The target is an X8 domain-containing protein from Spermatophyta.

Target sequence: MLSSNGQFEEWCIADEQTPEAELQIALDWACGKGGADCRMIQENQPCYFPNTVKDHASFAFNSYYQKFKHKGATCYFSSAAIITDLDPSHHSCKFEYLP

Starting minibinder sequence: PEDLYRVIARSYRDHLEEKGLEVEVEERPDAILVIFRFKRSGRIVPVPITFEDYEEFREKLRRGRPGLLPYSVKKFIKNARDPR

Folding the sequences together gives this model.
Amino acid sequence: MLSSNGQFEEWCIADEQTPEAELQIALDWACGKGGADCRMIQENQPCYFPNTVKDHASFAFNSYYQKFKHKGATCYFSSAAIITDLDPSHHSCKFEYLP
Amino acid sequence: PEDLYRVIARSYRDHLEEKGLEVEVEERPDAILVIFRFKRSGRIVPVPITFEDYEEFREKLRRGRPGLLPYSVKKFIKNARDPR
Repeated sequence: MLSSNGQFEEWCIADEQTPEAELQIALDWACGKGGADCRMIQENQPCYFPNTVKDHASFAFNSYYQKFKHKGATCYFSSAAIITDLDPSHHSCKFEYLP
Repeated sequence: PEDLYRVIARSYRDHLEEKGLEVEVEERPDAILVIFRFKRSGRIVPVPITFEDYEEFREKLRRGRPGLLPYSVKKFIKNARDPR
């Protein structure tokens, strides 16, 4: 439940039970019309590795969710995403959380 | 089974909202029931899981793997449609 203001920090990531083909479709939407900032998952960028659809989708989903959650965006992506309170950041790749 | 309820209610919060569902979890002598209610129609659908399935869920949760629901529960949420 708790952060500094009584709210849990939450991220939106890929549901690992989602088939890869479905994750790819959702990733493409997030990076395109969804308006997520997908620059960090490109080659030679901090979030490129691991180079998997699941990890790239997780970053893109979270970028979208954090950016637009106060404007009605949700963590759904056609059943491909879930909310987690476990910080998914790894190595050089920081997943933002925006209050 | 509060841990199962919490994962469904929090990690799948937006799935439940998209499908118009509410959830309760009830332990019975012979099974765990995950009980869904469609908010619009009021239809109630109990989805039973075995204690073995519940323990597998708990082990995965203890290992920090969010979103690994028992298959029957995951399948129900994904395919749910409120009757008209």

All structures and outcomes here are computed predictions, and no binding has been measured.

## Mutant 1

Problem: The starting binder is the first template, meaning the best design so far. Determine whether its R13K + L69M mutant is predicted to retain, exceed or fall short of its binding.

Solution: It is predicted to fall far short. In the binder's first helix, Lys13 keeps arginine's salt bridge to target Glu10 and packing on Ile83, but loses the hydrogen bond to Tyr65. In a binder loop, Met69 loses leucine's backbone hydrogen bond to target Gln17. Either loss could matter.

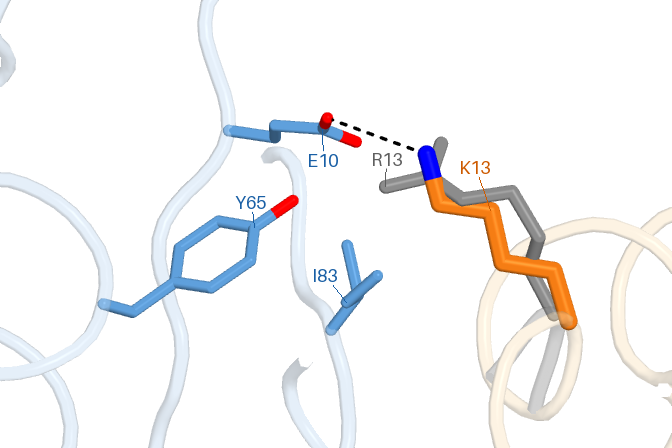
R13K, with the old side chain in gray, the new in orange, and target Glu10, Tyr65 and Ile83 in blue. Dashes in these pictures mark polar contacts in a single prediction; the text goes by what most predictions agree on, which may be fewer bonds.

## Mutant 2

Problem: Is predicted binding preserved, improved or reduced following Y12R?

Solution: Improved. Binder Tyr12 hydrogen-bonds to target Asp15 and packs on Ile82. Arginine keeps the packing and forms a salt bridge with Asp15, while binder Lys74 loses its own. A long, positive side chain probably suits this acidic spot beside a hydrophobic one. This mutant becomes the template.

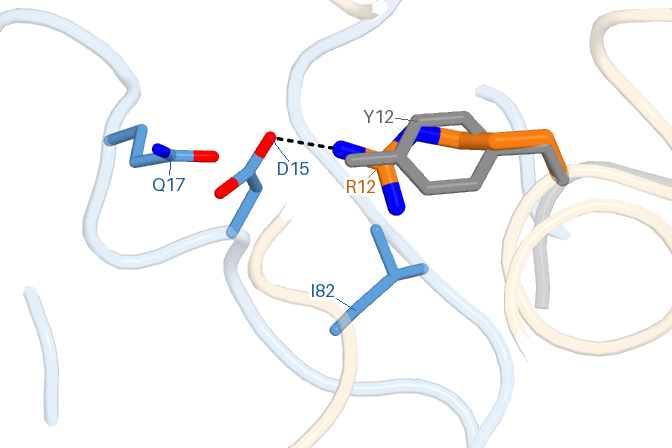
Y12R with target Asp15, Gln17 and Ile82.

## Mutant 3

Problem: Suppose the template acquires K74N. Which way would predicted binding move?

Solution: Downward, most likely. Lys74, in the binder's third helix, packs on target Gln17, whereas asparagine hydrogen-bonds to Asp15 and Gln17. Binder Lys78 also trades its salt bridge with target Glu22 for one with Asp15. The new polar contacts apparently do not repay what is lost.

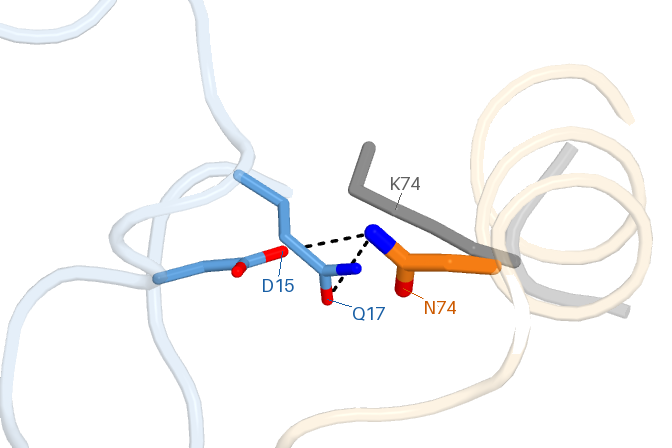
K74N with target Asp15 and Gln17.

## Mutant 4

Problem: If S11Y went into the binder, would the modelled complex be more or less stable?

Solution: Less stable. Binder Ser11 packs on target Ile82 and makes a backbone-to-backbone hydrogen bond with Ile83. Tyrosine keeps that bond and reaches Asp85, but its packing shifts off Ile82, and binder Arg10 stops packing on Asp85. The ring may crowd this close approach to the target strand.

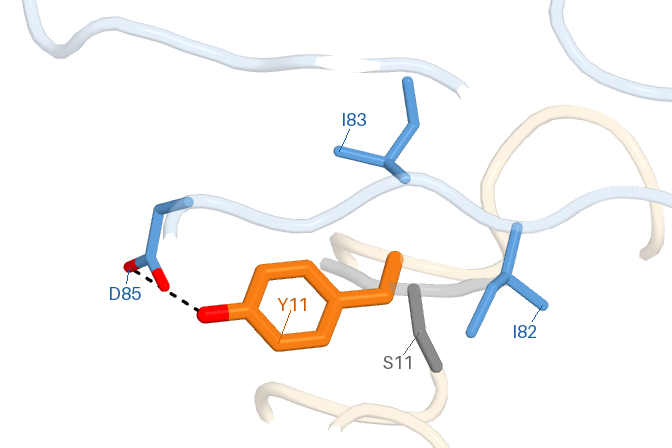
S11Y with target Ile82, Ile83 and Asp85.

## Mutant 5

Problem: Determine whether D14S + R65K is predicted to retain, exceed or fall short of the template's binding.

Solution: It is predicted to fall far short. Binder Ser14 keeps aspartate's hydrogen bond to the backbone of target Cys75, but its packing moves from Thr74 toward Tyr76. In the binder loop, Lys65 loses arginine's salt bridge to target Glu16 and finds no lasting partner. The two effects cannot be separated.

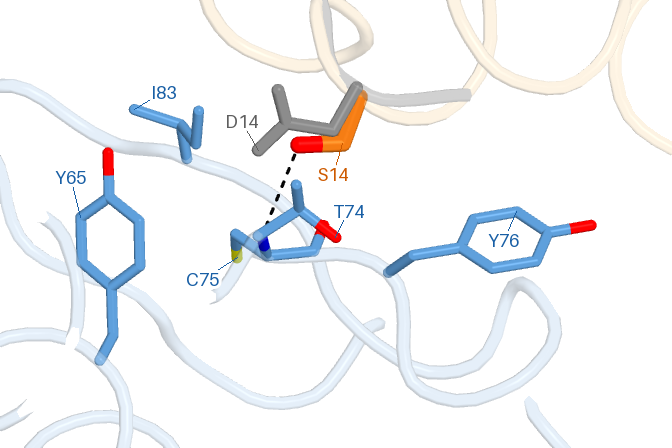
D14S with target Tyr65, Thr74, Cys75, Tyr76 and Ile83.

## Mutant 6

Problem: Is predicted binding preserved, improved or reduced following D14E?

Solution: Greatly reduced. Binder Glu14 still packs on target Thr74 and Cys75 and adds Ile83, but the hydrogen bond to the Cys75 backbone disappears. The charge is unchanged, so the fit seems to depend on aspartate's exact reach.

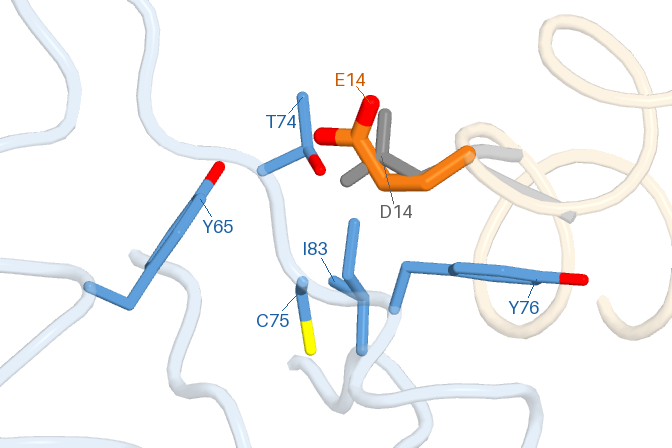
D14E with target Tyr65, Thr74, Cys75, Tyr76 and Ile83.

## Mutant 7

Problem: If the template acquires D14Q + H15E, in which direction is binding expected to move?

Solution: Sharply downward, most likely. In the template, Asp14 holds target Thr74 and Cys75, while His15 packs on Tyr76 and Ser79 and hydrogen-bonds to the Ala81 backbone. The mutant cannot be placed reliably on the target, so its contacts are unknown.

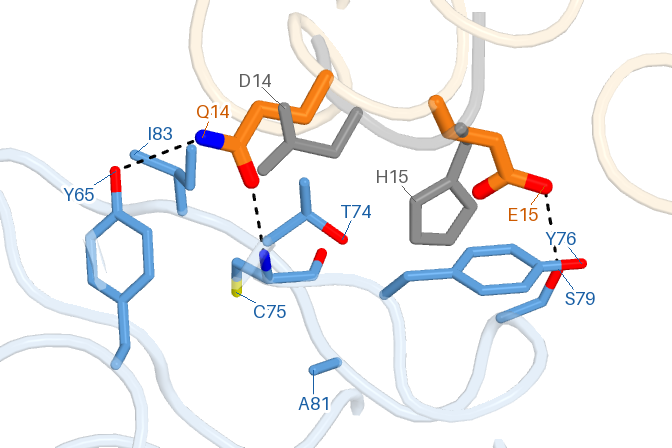
D14Q + H15E with target Tyr65, Thr74, Cys75, Tyr76, Ser79, Ala81 and Ile83.

## Mutant 8

Problem: Would R12Q + E18D make the predicted complex more or less stable?

Solution: Much less stable. Neutral glutamine cannot reproduce binder Arg12's salt bridge to target Asp15, and aspartate is shorter than binder Glu18, which rests on target Tyr76. Both explanations are tentative, because no dependable arrangement of the complex emerges.

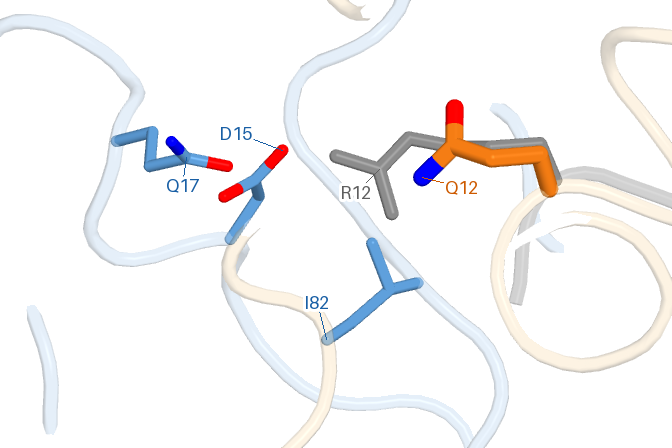
R12Q with target Asp15, Gln17 and Ile82.

## Mutant 9

Problem: Determine whether R13Y + K78R retains, exceeds or falls short of the template's predicted binding.

Solution: It falls far short in the prediction, and its position on the target is uncertain. Tyrosine removes the charge that binder Arg13 offers target Glu10. Arginine keeps the charge of binder Lys78, which pairs with target Glu22 and packs on Ser79, but changes its shape. Either could be responsible.

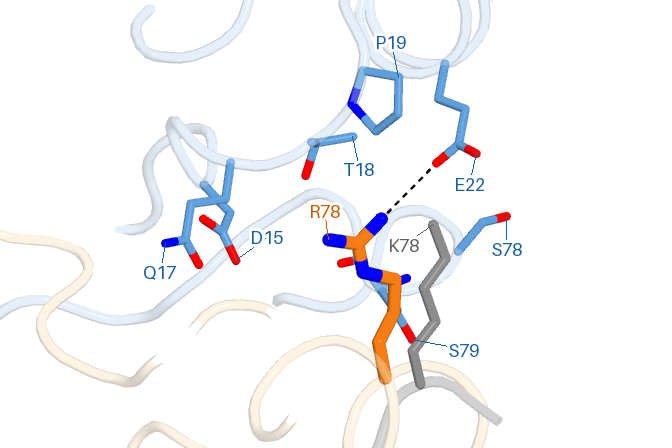
K78R with target Asp15, Gln17, Thr18, Pro19, Glu22, Ser78 and Ser79.

## Mutant 10

Problem: Following E18R, is modelled binding preserved, improved or reduced?

Solution: Roughly preserved. Binder Glu18 and its arginine replacement both pack on target Tyr76. Since reversing the charge does so little, the contact probably relies on the side chain's carbon stem. The template keeps Glu18.

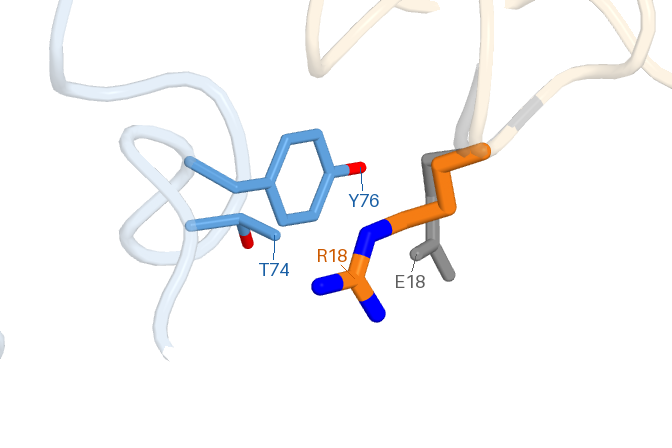
E18R with target Thr74 and Tyr76.

## Mutant 11

Problem: Imagine the template acquires S11R + K74W. Which way would predicted binding move?

Solution: Far downward, most likely. Binder Arg11 keeps the backbone bond to target Ile83 and gains a salt bridge to Asp85, but leaves Ile82, and binder Arg10 again stops packing on Asp85. Binder Trp74 keeps lysine's packing on target Gln17, adds Pro19 and hydrogen-bonds to Asp15. The resemblance to S11Y casts suspicion on position 11 without proving it responsible.

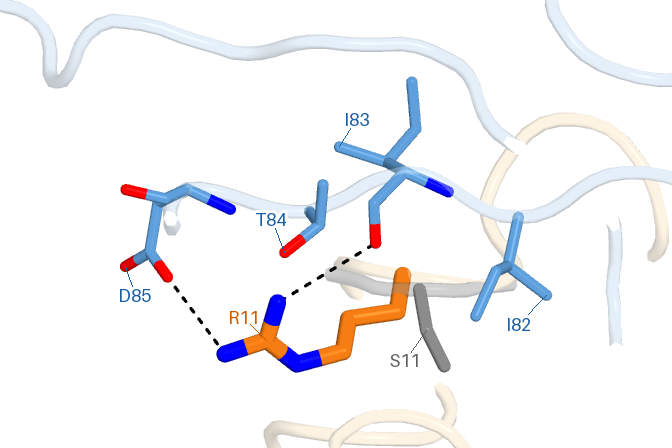
S11R with target Ile82, Ile83, Thr84 and Asp85.

## Mutant 12

Problem: If K19L went into the binder, would the computed complex be more or less stable?

Solution: Less stable. Lysine and leucine at this first-helix position both only graze target Tyr76. Elsewhere, binder Lys74 regains a salt bridge to target Asp15, and binder Pro66 loses its packing on target Ile13. These contacts offer no clear explanation.

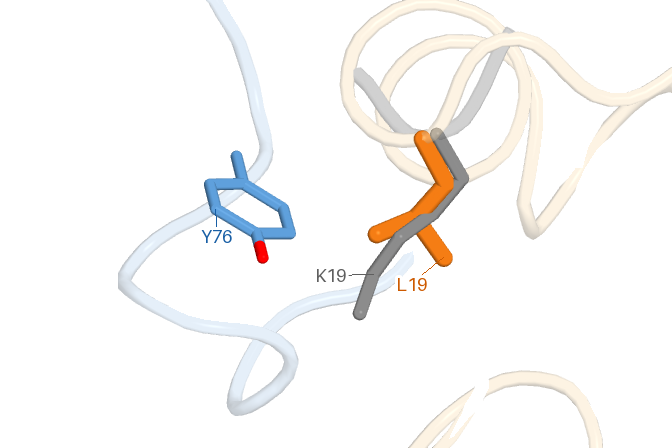
K19L with target Tyr76.

## Mutant 13

Problem: Determine whether R10P + K78H is expected to retain, exceed or fall short of the template's binding.

Solution: It is expected to fall far short, with no trustworthy placement on the target. Proline cannot make binder Arg10's salt bridges to target Glu10 and Asp85, and may distort the helix. Histidine, short and mostly neutral, is unlikely to replace binder Lys78's salt bridge to target Glu22.

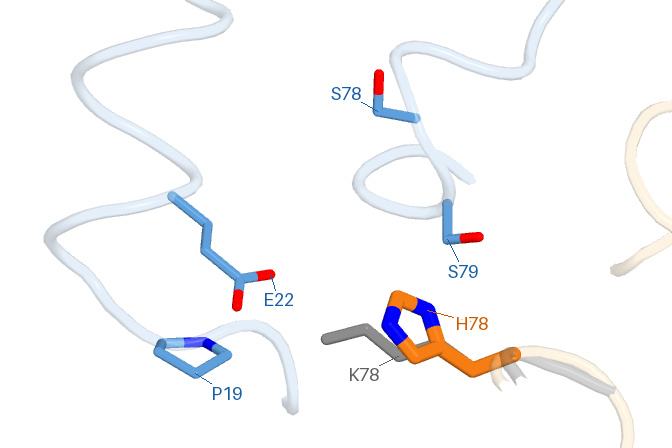
K78H, laid onto the template's pose, with target Pro19, Glu22, Ser78 and Ser79.

## Mutant 14

Problem: Is predicted binding preserved, improved or reduced following R10H + P66V?

Solution: Improved. Binder His10 gives up arginine's salt bridges, instead hydrogen-bonding to target Glu10 and extending its packing from Asp85 to Ile83 and Thr84. In the binder loop, Pro66 packs on target Ile13, whereas valine lightly brushes Ile13, Ile82, Thr84 and Leu86. A closer fit along the target strand may outweigh the lost charge, though neither mutation is tested alone. Both enter the template.

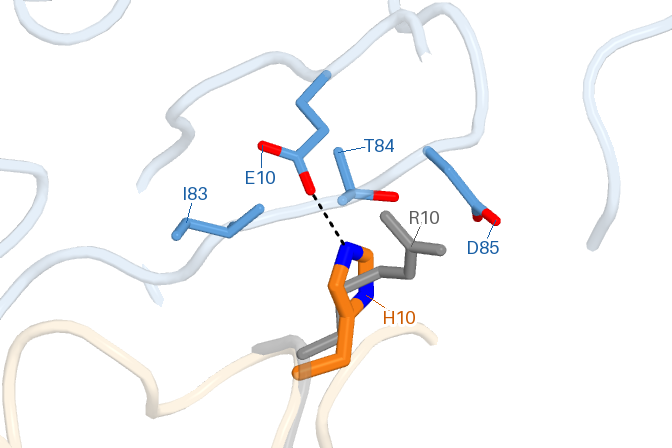
R10H with target Glu10, Ile83, Thr84 and Asp85.

## Mutant 15

Problem: Suppose the template acquires L68W + K74W. In which direction would predicted binding move?

Solution: Upward, most likely. In the binder loop, Trp68 keeps leucine's packing on target Gln17 but loses Glu16, against which binder Arg65 now packs. Binder Trp74 adds Pro19 packing and an Asp15 hydrogen bond to lysine's Gln17 contact. Broad rings plausibly suit this target loop, though K74W also appears in the much poorer Mutant 11 and cannot take sole credit. Both mutations carry forward.

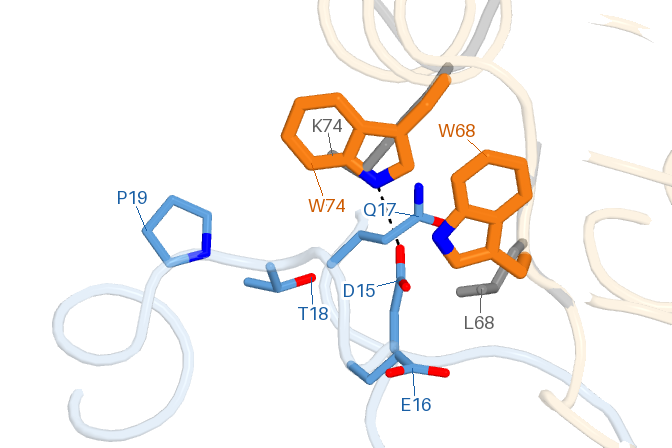
L68W + K74W with target Asp15, Glu16, Gln17, Thr18 and Pro19.

## Mutant 16

Problem: With E18Q + G67I in the binder, would the predicted complex be more or less stable?

Solution: Less stable. Binder Gln18 packs on target Tyr76 as glutamate does. Ile67 packs on target Ile82 and Thr84, where glycine makes little contact, but binder Arg65 loses its salt bridge to target Glu16. Since position 18 tolerates arginine, a disturbed binder loop is the likelier cause.

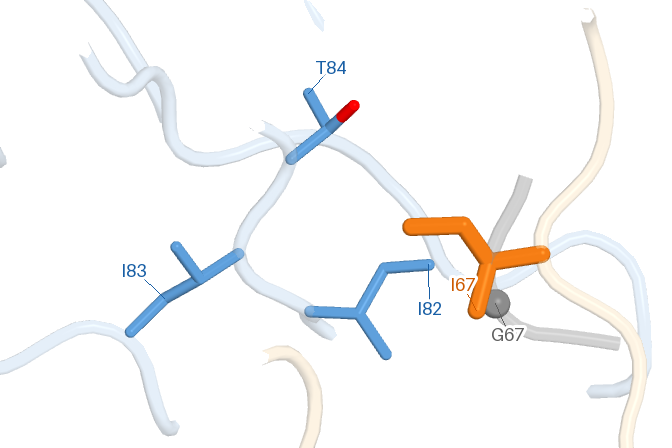
G67I with target Ile82, Ile83 and Thr84.

## Mutant 17

Problem: Determine whether S11V + R12K is predicted to retain, exceed or fall short of the template's binding.

Solution: It is predicted to fall far short. Both new residues keep the old contacts, including binder position 11's backbone bond to target Ile83 and position 12's salt bridge to Asp15. However, binder His10 loses target Glu10, Thr84 and Asp85. Branched valine may nudge the helix, although lysine could also contribute.

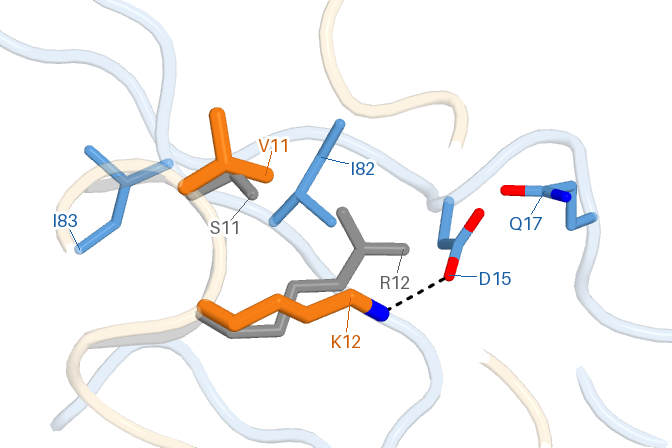
S11V + R12K with target Asp15, Gln17, Ile82 and Ile83.

## Mutant 18

Problem: Is predicted binding preserved, improved or reduced following W68I?

Solution: Roughly preserved. Binder Ile68 keeps tryptophan's packing on target Gln17 and adds Glu16, while binder Arg65 stops packing there. An aromatic ring seems unnecessary at this position. The template keeps Trp68.

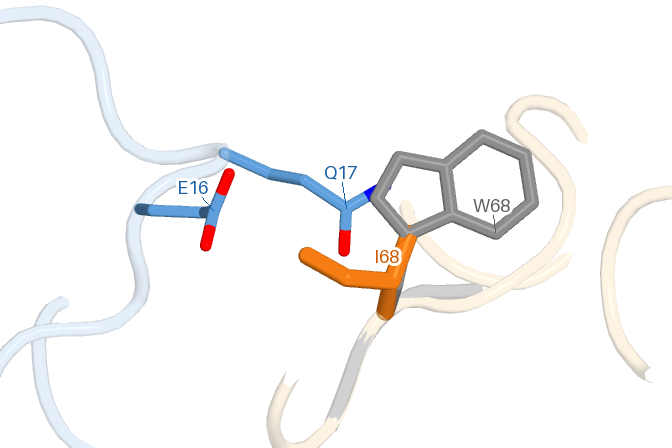
W68I with target Glu16 and Gln17.

## What the target wants

The best design overall is Mutant 15, which carries R10H + Y12R + P66V + L68W + K74W. It is predicted to bind far better than the starting binder, with a confidently modelled interface.

Final sequence: PEDLYRVIAHSRRDHLEEKGLEVEVEERPDAILVIFRFKRSGRIVPVPITFEDYEEFREKLRRGRVGWLPYSVWKFIKNARDPR

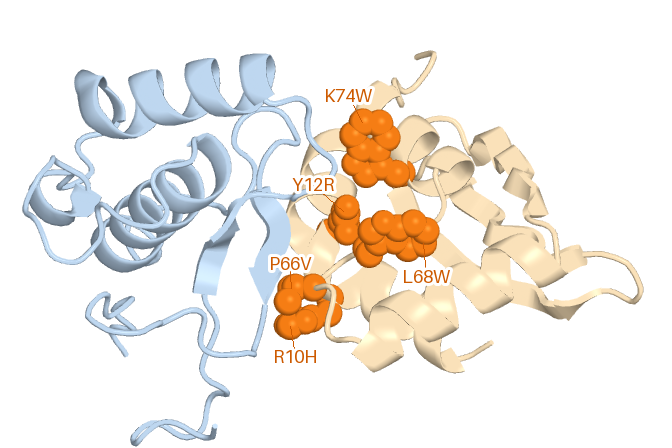
The final complex, with the target in pale blue, the binder in pale orange and the side chains that differ from the start as orange spheres.

The predictions favor a first helix fitted closely to the target strand around Ile83. On the binder, that means histidine at 10, a small serine at 11, arginine at 12 for target Asp15, and arginine at 13 for target Glu10 and Tyr65. Binder Asp14 and His15 bond to the target backbone at Cys75 and Ala81. Position 18 accepts either charge against target Tyr76, while position 19 favors lysine over leucine.

Along the target loop from Asp15 to Pro19, the favored binder offers Arg65 to Glu16, a hydrophobic residue at 68, Leu69's backbone bond and a broad tryptophan at 74. Nearby, binder Val66 packs on target Ile13 and Thr84, and binder Lys78 pairs with target Glu22. Several of these preferences rest only on paired mutations.

The predictions argue against enlarging binder Ser11, lengthening Asp14 or putting asparagine at 74, and more tentatively against adding bulk at Gly67. They also discourage assuming that side chains of like charge are interchangeable, or accepting a new contact that costs a neighbor its hold on the target.